Minibinder mutations against TagF

Target, the type VI secretion system-associated protein TagF from Paracoccaceae: MAGGFGAFGKMPAVGDFFRIAPPPGFVEAWDPWLQQALLTGQQAFGGGWDAVYMSAPIWRFTLAAGVAGPTSVIGVLMPSVDRVGRRFPLTLACGMAPGPIGPVHFANDALFEALEDLALAALDDGMTRDKLAEGLAPLPAPVRPGALTRLARAGQTVIGIGASPLQAGLAAAHIGAIAGGQSLWSAELNGRSRLMLCSGLPGMAEIPAVFDVAAAAWNEEVGA

Starting minibinder, 63 residues: MSNRKRHMLSVKIEFEDGEELVILFFFLKESELPKYKKIGELAVKLLRKNGFKVKSVKFTYKS

In silico complex, binder last:
């Protein structure tokens, strides 16, 4: 009830796709995109796909309104499976009024940590759909920073409390983040921080970077 | 044929403690490149202002 967080996807305790109060219109855009992303990943990684999928990071994401349904959306995306081991990610997400996605994404570390913890808990044998719903219910609404001046102070405070290099770098993007048709993605694994800013949802060419923190896009020297 | 070019700006930031941050900007119009370069530059500036020990920064563009 508090923050309005829901879920969509698969978890080991459930035999089929399931939903818990997802944002309005979200699944209708998100599901086809995930289906294409999984197919693209399978084709791109071939025989290595199983290892890549199961080792993919949990992504924190914030979507501008219109990217996946009429609302802005904040949440996490984690690799998951159903009861028989069929791969499909678990998404935990909340709808928000339209606004700049950068400030929201970087002001909600505690919320993202709680979402990551709950997503990981969904992989436990004792977890059920109802227990996941119970875990979502008390999550607070996302912090919505105000004007850029207040945001700069908030970002500086977060950085000054010993925020990781990822959080500091992403806080710097507060000034430059543009609402309207974009999505912002962040993950951290083994001291490696990854940030993506995409027009719309990640396209098929960008999908290898979503599943593999060592994909060419992250490590390639490229020239213009 | 809808064979649009992928535009990517990579900003690779290495810290003195061995941690790293890589920022990828994926965009559809080459004319957006200056905007994303400026965002990357501001990110580095803010990191330094907030006490992070930046060892190296590399900007790489691919189209």
């Amino acid at each position: 009830m508090a923050g309005g967080f829901g879920a969509f996807g698969k978890m080991p305790a459930v035999g089929d796709f399931f939903r818990i109060a997802p944002p309005p219109g979200f699944v209708e855009a998100w599901d086809p995109w995930l289906q294409q992303a999984l197919l693209t990943g399978q084709q791109a990684f071939g025989g290595g796909w199983d290892a890549v999928y199961m080792s993919a990071p949990i992504w924190r994401f914030t979507l501008a309104a219109g990217v996946a349904g009429p609302t802005s959306v904040i949440g996490v995306l984690m690799p998951s499976v159903d009861r028989v081991g069929r791969r499909f990610p678990l998404t935990l997400a909340c709808g928000m009024a339209p606004g700049p996605i950068g400030p929201v994404h970087f002001a909600n570390d505690a919320l993202f940590e709680a979402l990551e913890d709950l997503a990981l808990a969904a992989l436990d044998d004792g977890m059920t759909r109802d227990k996941l719903a119970e875990g979502l219910a008390p999550l607070p609404a996302p912090v919505r920073p105000g004007a850029l001046t207040r945001l700069a102070r908030a970002g500086q405070t977060v950085i000054g409390i010993g925020a990781s290099p990822l959080q500091a770098g992403l806080a710097a993007a507060h000034i430059g983040a543009i609402a309207g048709g974009q999505s912002l993605w962040s993950a951290e694994l083994n001291g490696r921080s990854r940030l993506m800013l995409c027009s719309g949802l990640p396209g098929m060419a960008e999908i290898p970077a979503v599943f593999d923190v060592a994909a060419a896009a992250w490590n390639e020297e490229v020239g213009a | 044929m809808s064979n649009r070019k992928r535009h990517m700006l990579s900003v690779k930031i290495e810290f003195e403690d061995g941690e790293e941050l890589v920022i990828l900007f994926f965009f559809l119009k080459e004319s957006e490149l200056p905007k994303y370069k400026k965002i990357g530059e501001l990110a580095v500036k803010l990191l330094r202002k907030n006490g992070f020990k930046v060892k190296s920064v590399k900007f790489t563009y691919k189209s």

The site centers on a TagF strand that pairs with binder strand 2 through backbone hydrogen bonds at target G191, S193, L195 and L197. Binder helix 1 lies on one side, near target A168 and Q182, and strand 1 on the other, near target A217 to E220. Residues numbered up to 63 belong to the binder, and higher numbers to the target. All structures and binding outcomes here come from prediction, not measurement. Each step makes one mutation in the parent sequence, the best design so far.

1. E19I changes a strand 2 glutamate that grazes target P165 and G191. The prediction is a worse binder, and E19 stays. The variant has no reliable pose, and such light contacts do not explain the loss.

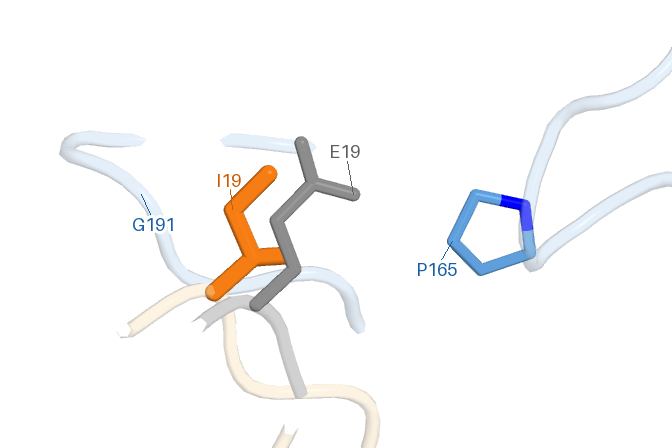
E19I beside target P165 and G191, with the old side chain gray, the new one orange and target residues blue. Here and below, any dashes link polar atoms that lie close in one sampled model; the text follows the consensus of the predictions, so the two can differ.

2. E20W replaces a strand 2 glutamate that pairs with the backbone of target G191 and S193, rests against R192, and forms salt bridges with R192 and R194. Taken on its own, it is predicted to disfavor binding and is dropped. No dependable pose emerges. Tryptophan removes the charge that complements the arginines, and its bulk may also fit poorly.

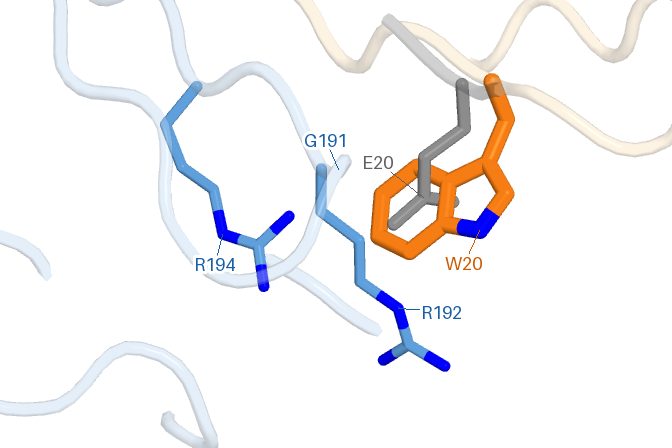
E20W with target G191, R192 and R194.

3. L47K puts a charge in helix 1, where leucine sits against target A168. In the model it appears neutral, so L47 stays. The pose shifts, K47 brushes target P165, and binder F26 gains a backbone hydrogen bond with target S199. The gain may offset the lost packing.

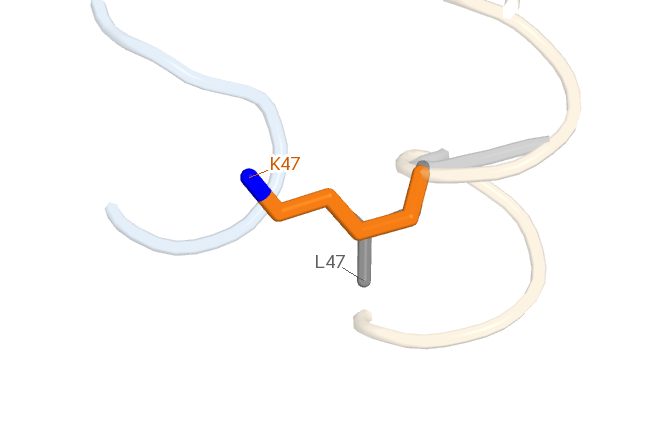
L47K, with the old binder laid onto the new pose and no target residue near enough to draw.

4. K12E reverses the charge of a strand 1 lysine that only skims target N219. The result is a worse predicted binder, which is set aside. It cannot be placed with confidence. Repulsion from nearby target E220 is one possible cause.

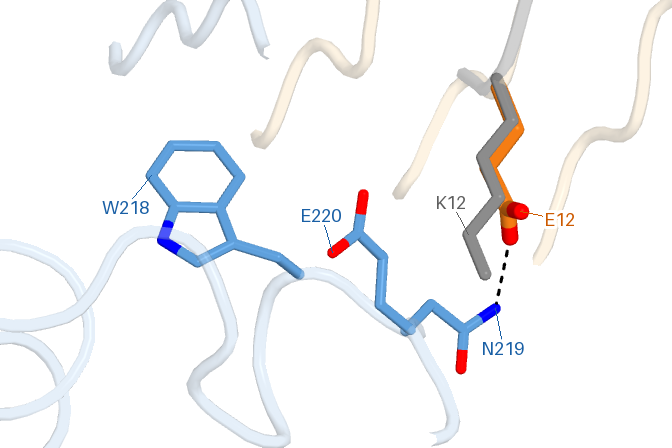
K12E with target W218, N219 and E220.

5. V22Y enlarges a strand 2 valine that pairs with the backbone of target S193 and L195 and nestles against R194 and W218. By itself, the mutation is expected to disfavor binding, and V22 stays. The pose becomes uncertain. Valine suits a strand, and the space here is probably too tight for a tyrosine ring.

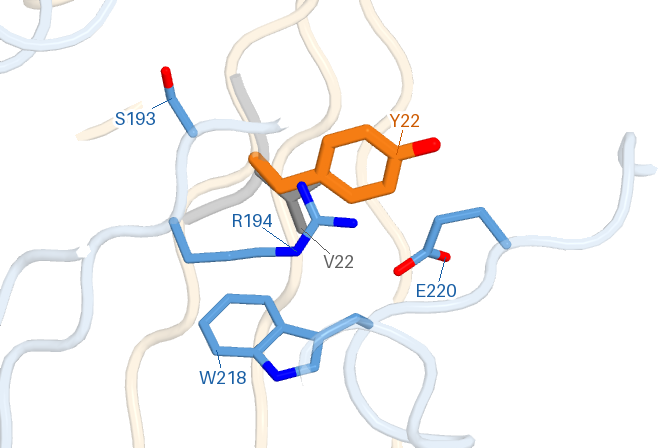
V22Y with target S193, R194, W218 and E220.

6. L24Y alters the next residue on that face, which pairs with the backbone of target L195 and L197 and packs against A217 and W218. As modelled, it appears to compromise binding and is dropped. There is no trustworthy pose, but this nonpolar patch likely takes leucine more easily than a larger ring with a hydroxyl.

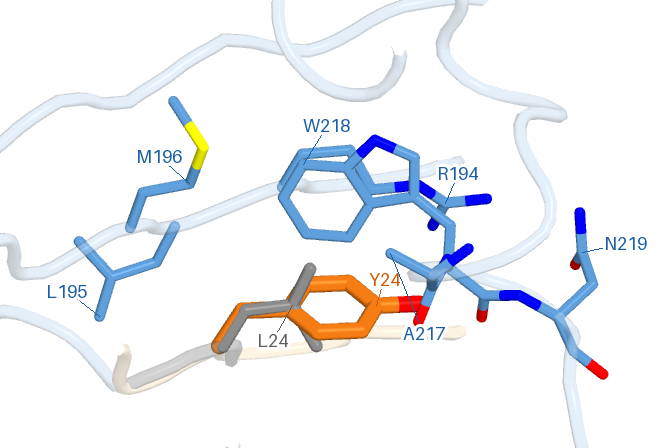
L24Y laid onto the earlier design's pose, with target R194, L195, M196 and A217 to N219.

7. K12I puts a branched hydrophobic residue in place of the lysine that grazes target N219. The computed outcome is a worse binder, and K12 stays. Again no pose is reliable. Isoleucine is uncharged, so repulsion cannot explain both losses at this position, and the lysine itself may contribute something.

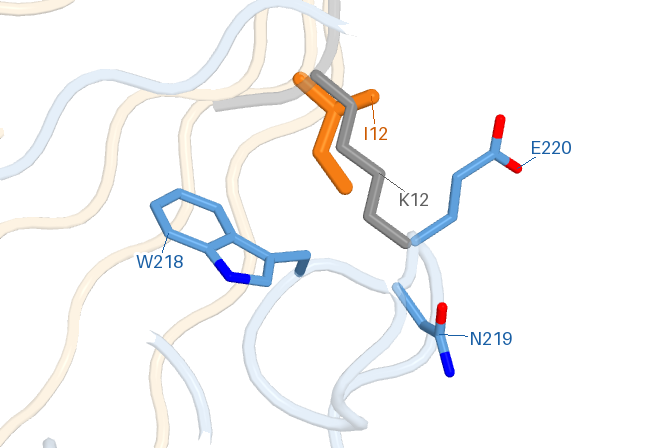
K12I with target W218, N219 and E220.

8. K35L replaces a helix 1 lysine that has no consistent target contact. On its own, it is predicted to be binding-neutral and is not kept. L35 just reaches target A177, probably burying too little surface to matter.

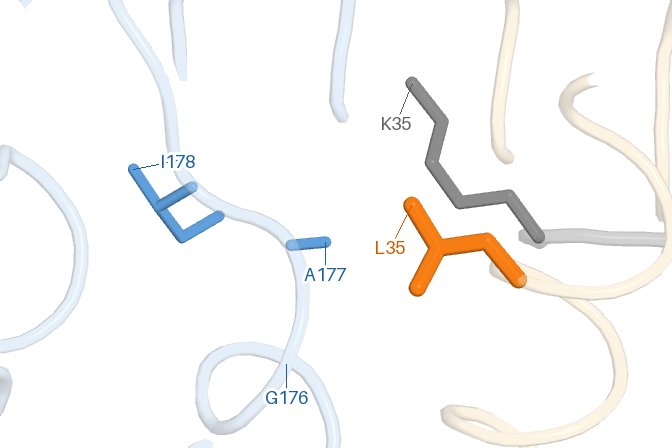
K35L with target G176, A177 and I178.

9. E20D shortens the acidic side chain that rests on target R192 and forms salt bridges with R192 and R194. In the prediction it boosts binding greatly, and the variant becomes the parent sequence. D20 keeps the salt bridges and the backbone bonds to target G191 and S193, but no longer packs against R192. The contacts alone do not explain so large a gain. A shorter side chain may hold the charge in place while giving up less flexibility.

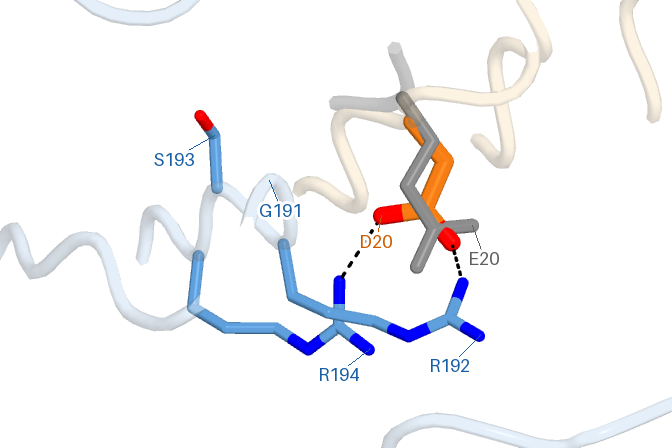
E20D with target G191, R192, S193 and R194.

10. K12N swaps in a short amide for the lysine, which now lightly touches target W218, N219 and E220. The prediction is a worse binder, so K12 stays. N12 hydrogen-bonds to the target W218 backbone, and binder F26 gains a backbone bond with S199. Binder I39 and L46 also settle against target G176 and A172, respectively. These gains do not explain the decline. Glutamate, isoleucine and asparagine all remove a positive charge near target E220, which may be the shared cost.

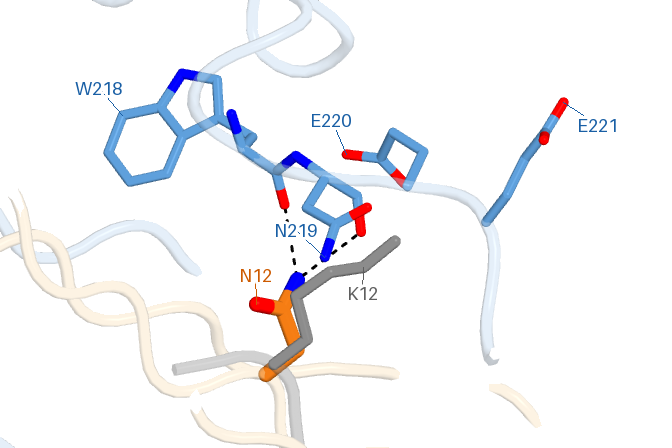
K12N with target W218, N219, E220 and E221.

11. R6K keeps the charge of a loop arginine that has no stable target contact in the current parent sequence. Taken alone, it appears binding-neutral in the model, and R6 stays. K6 grazes target E206, while binder I39 and L46 pick up packing with target A173 and A172, respectively. Either basic residue seems adequate in this loop.

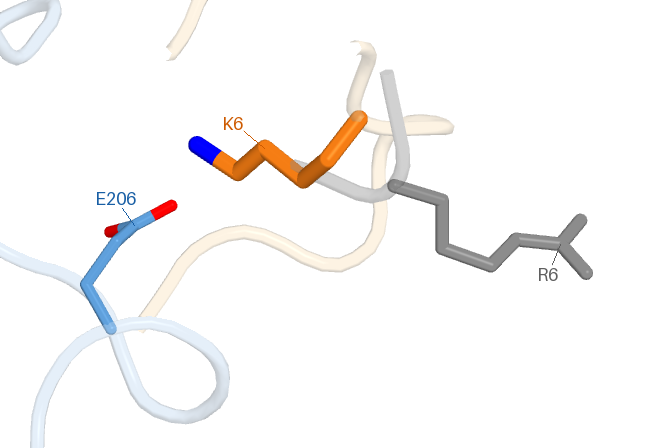
R6K with target E206.

12. S10R places a long, basic side chain on strand 1, where serine makes no lasting target contact. It is predicted to boost binding and joins D20 in the parent sequence. R10 hydrogen-bonds to the backbone of target A217 and E220 and lies against W218. The pose shifts, and binder F26 gains a backbone bond with target S199. Arginine's reach probably lets it engage carbonyls too distant for serine.

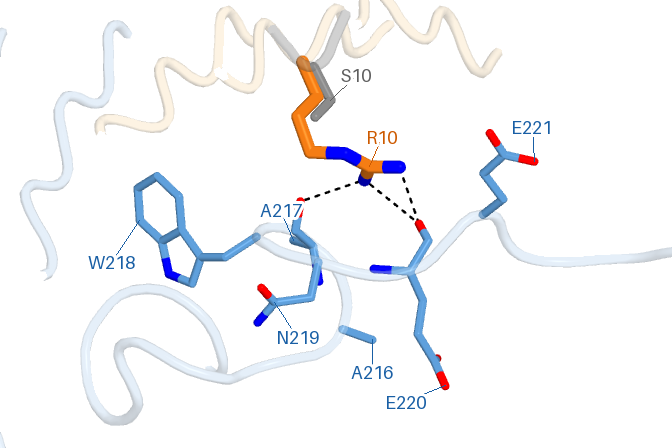
S10R with target A216 to E221.

13. R10H replaces that arginine, which holds the backbone of target A217 and E220 and leans on W218. The modelled result is a worse binder, and R10 stays. H10 hydrogen-bonds to the W218 backbone and packs against W218 and E220, but the bond between binder F26 and target S199 is lost. Shorter and mostly uncharged, histidine likely cannot span the segment as arginine does.

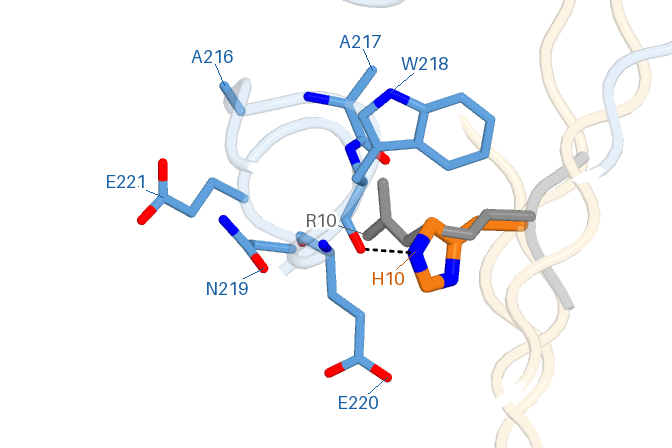
R10H with target A216 to E221.

14. L28M changes a loop leucine that rests on target S199. By itself, it is expected to be binding-neutral and is not carried forward. M28 touches S199 only faintly, which suggests that close packing here matters little.

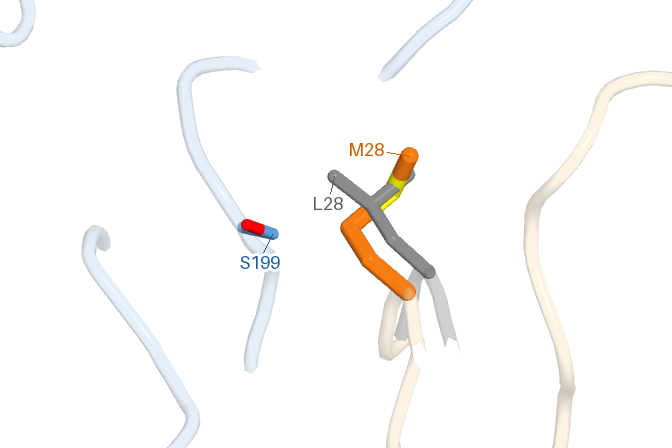
L28M with target S199.

15. F27T removes a strand 2 ring that makes only glancing contact with target S199. As computed, it appears neutral, and F27 stays. T27 touches S199 just as lightly, so the ring probably adds little to the interface.

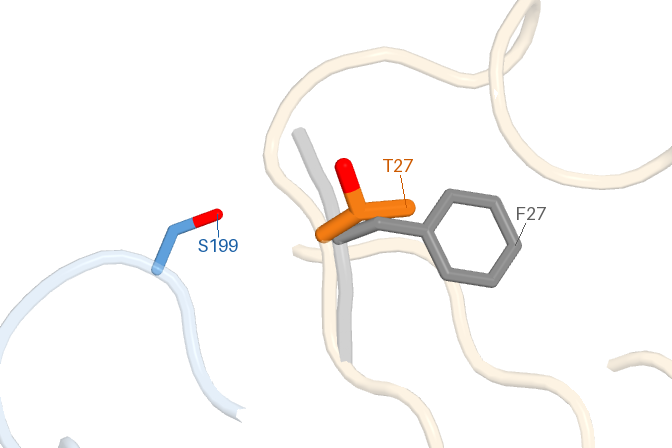
F27T with target S199.

16. D20Q neutralizes and lengthens the aspartate, which in this parent sequence pairs with the backbone of target G191 and S193 and forms a salt bridge with R194. The prediction is a far worse binder, so D20 stays. The pose shifts and the backbone bonds survive, but the salt bridge gives way to a hydrogen bond with R194. Together with steps 2 and 9, this suggests that both negative charge and short length matter.

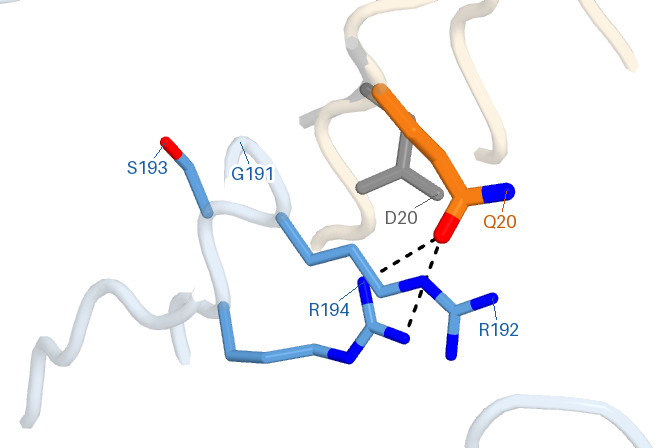
D20Q with target G191, R192, S193 and R194.

17. F26I trims a strand 2 phenylalanine that pairs with the backbone of target L197 and S199 and packs against M196, C198 and E206. Taken on its own, it is predicted to favor binding and is kept. I26 retains the backbone bonds and the packing with C198 and E206, but gives up M196. Its β-branched shape may steady the strand or fit the site more easily.

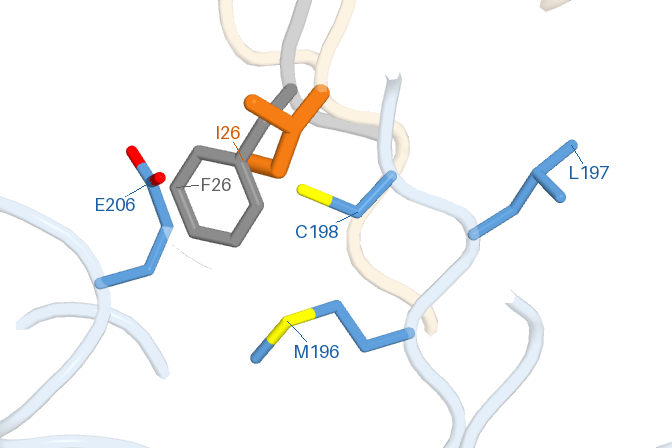
F26I with target M196, L197, C198 and E206.

The best design carries S10R, E20D and F26I. Its modelled interface is confident, and it is predicted to bind far better than the starting design.

Final sequence: MSNRKRHMLRVKIEFEDGEDLVILFIFLKESELPKYKKIGELAVKLLRKNGFKVKSVKFTYKS

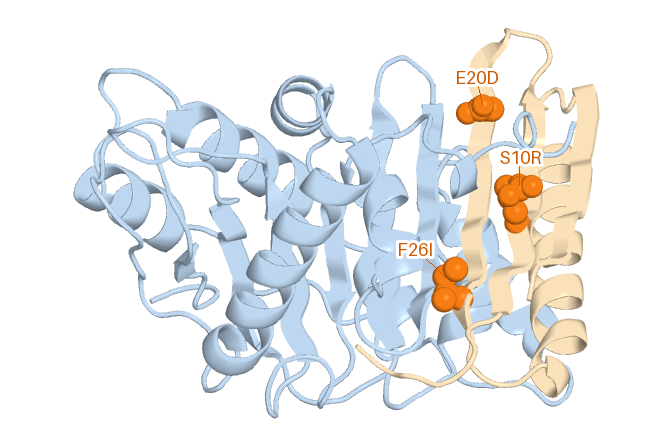
The final complex, with the target pale blue, the binder pale orange and the side chains changed by S10R, E20D and F26I as orange spheres.

The predictions favor a binder whose strand 2 pairs with TagF from G191 to S199. Position 20 does best with a short acid facing target R192 and R194. Positions 22, 24 and 26 favor aliphatic side chains, with valine, leucine and isoleucine each outperforming the aromatic residue compared with it. On strand 1, the models prefer arginine at 10, reaching the target backbone around A217, and lysine at 12, though the reason for that is less clear. Binder I23, F25 and Y36 also contact the target strand, but remain untested.

The changes predicted to weaken binding, and so best avoided, are aromatic rings at 22, 24 or 26, loss of the acid at 19 or 20, and loss of the long basic side chain at 10 or 12. The mutations tried at 6, 27, 28, 35 and 47 make little predicted difference.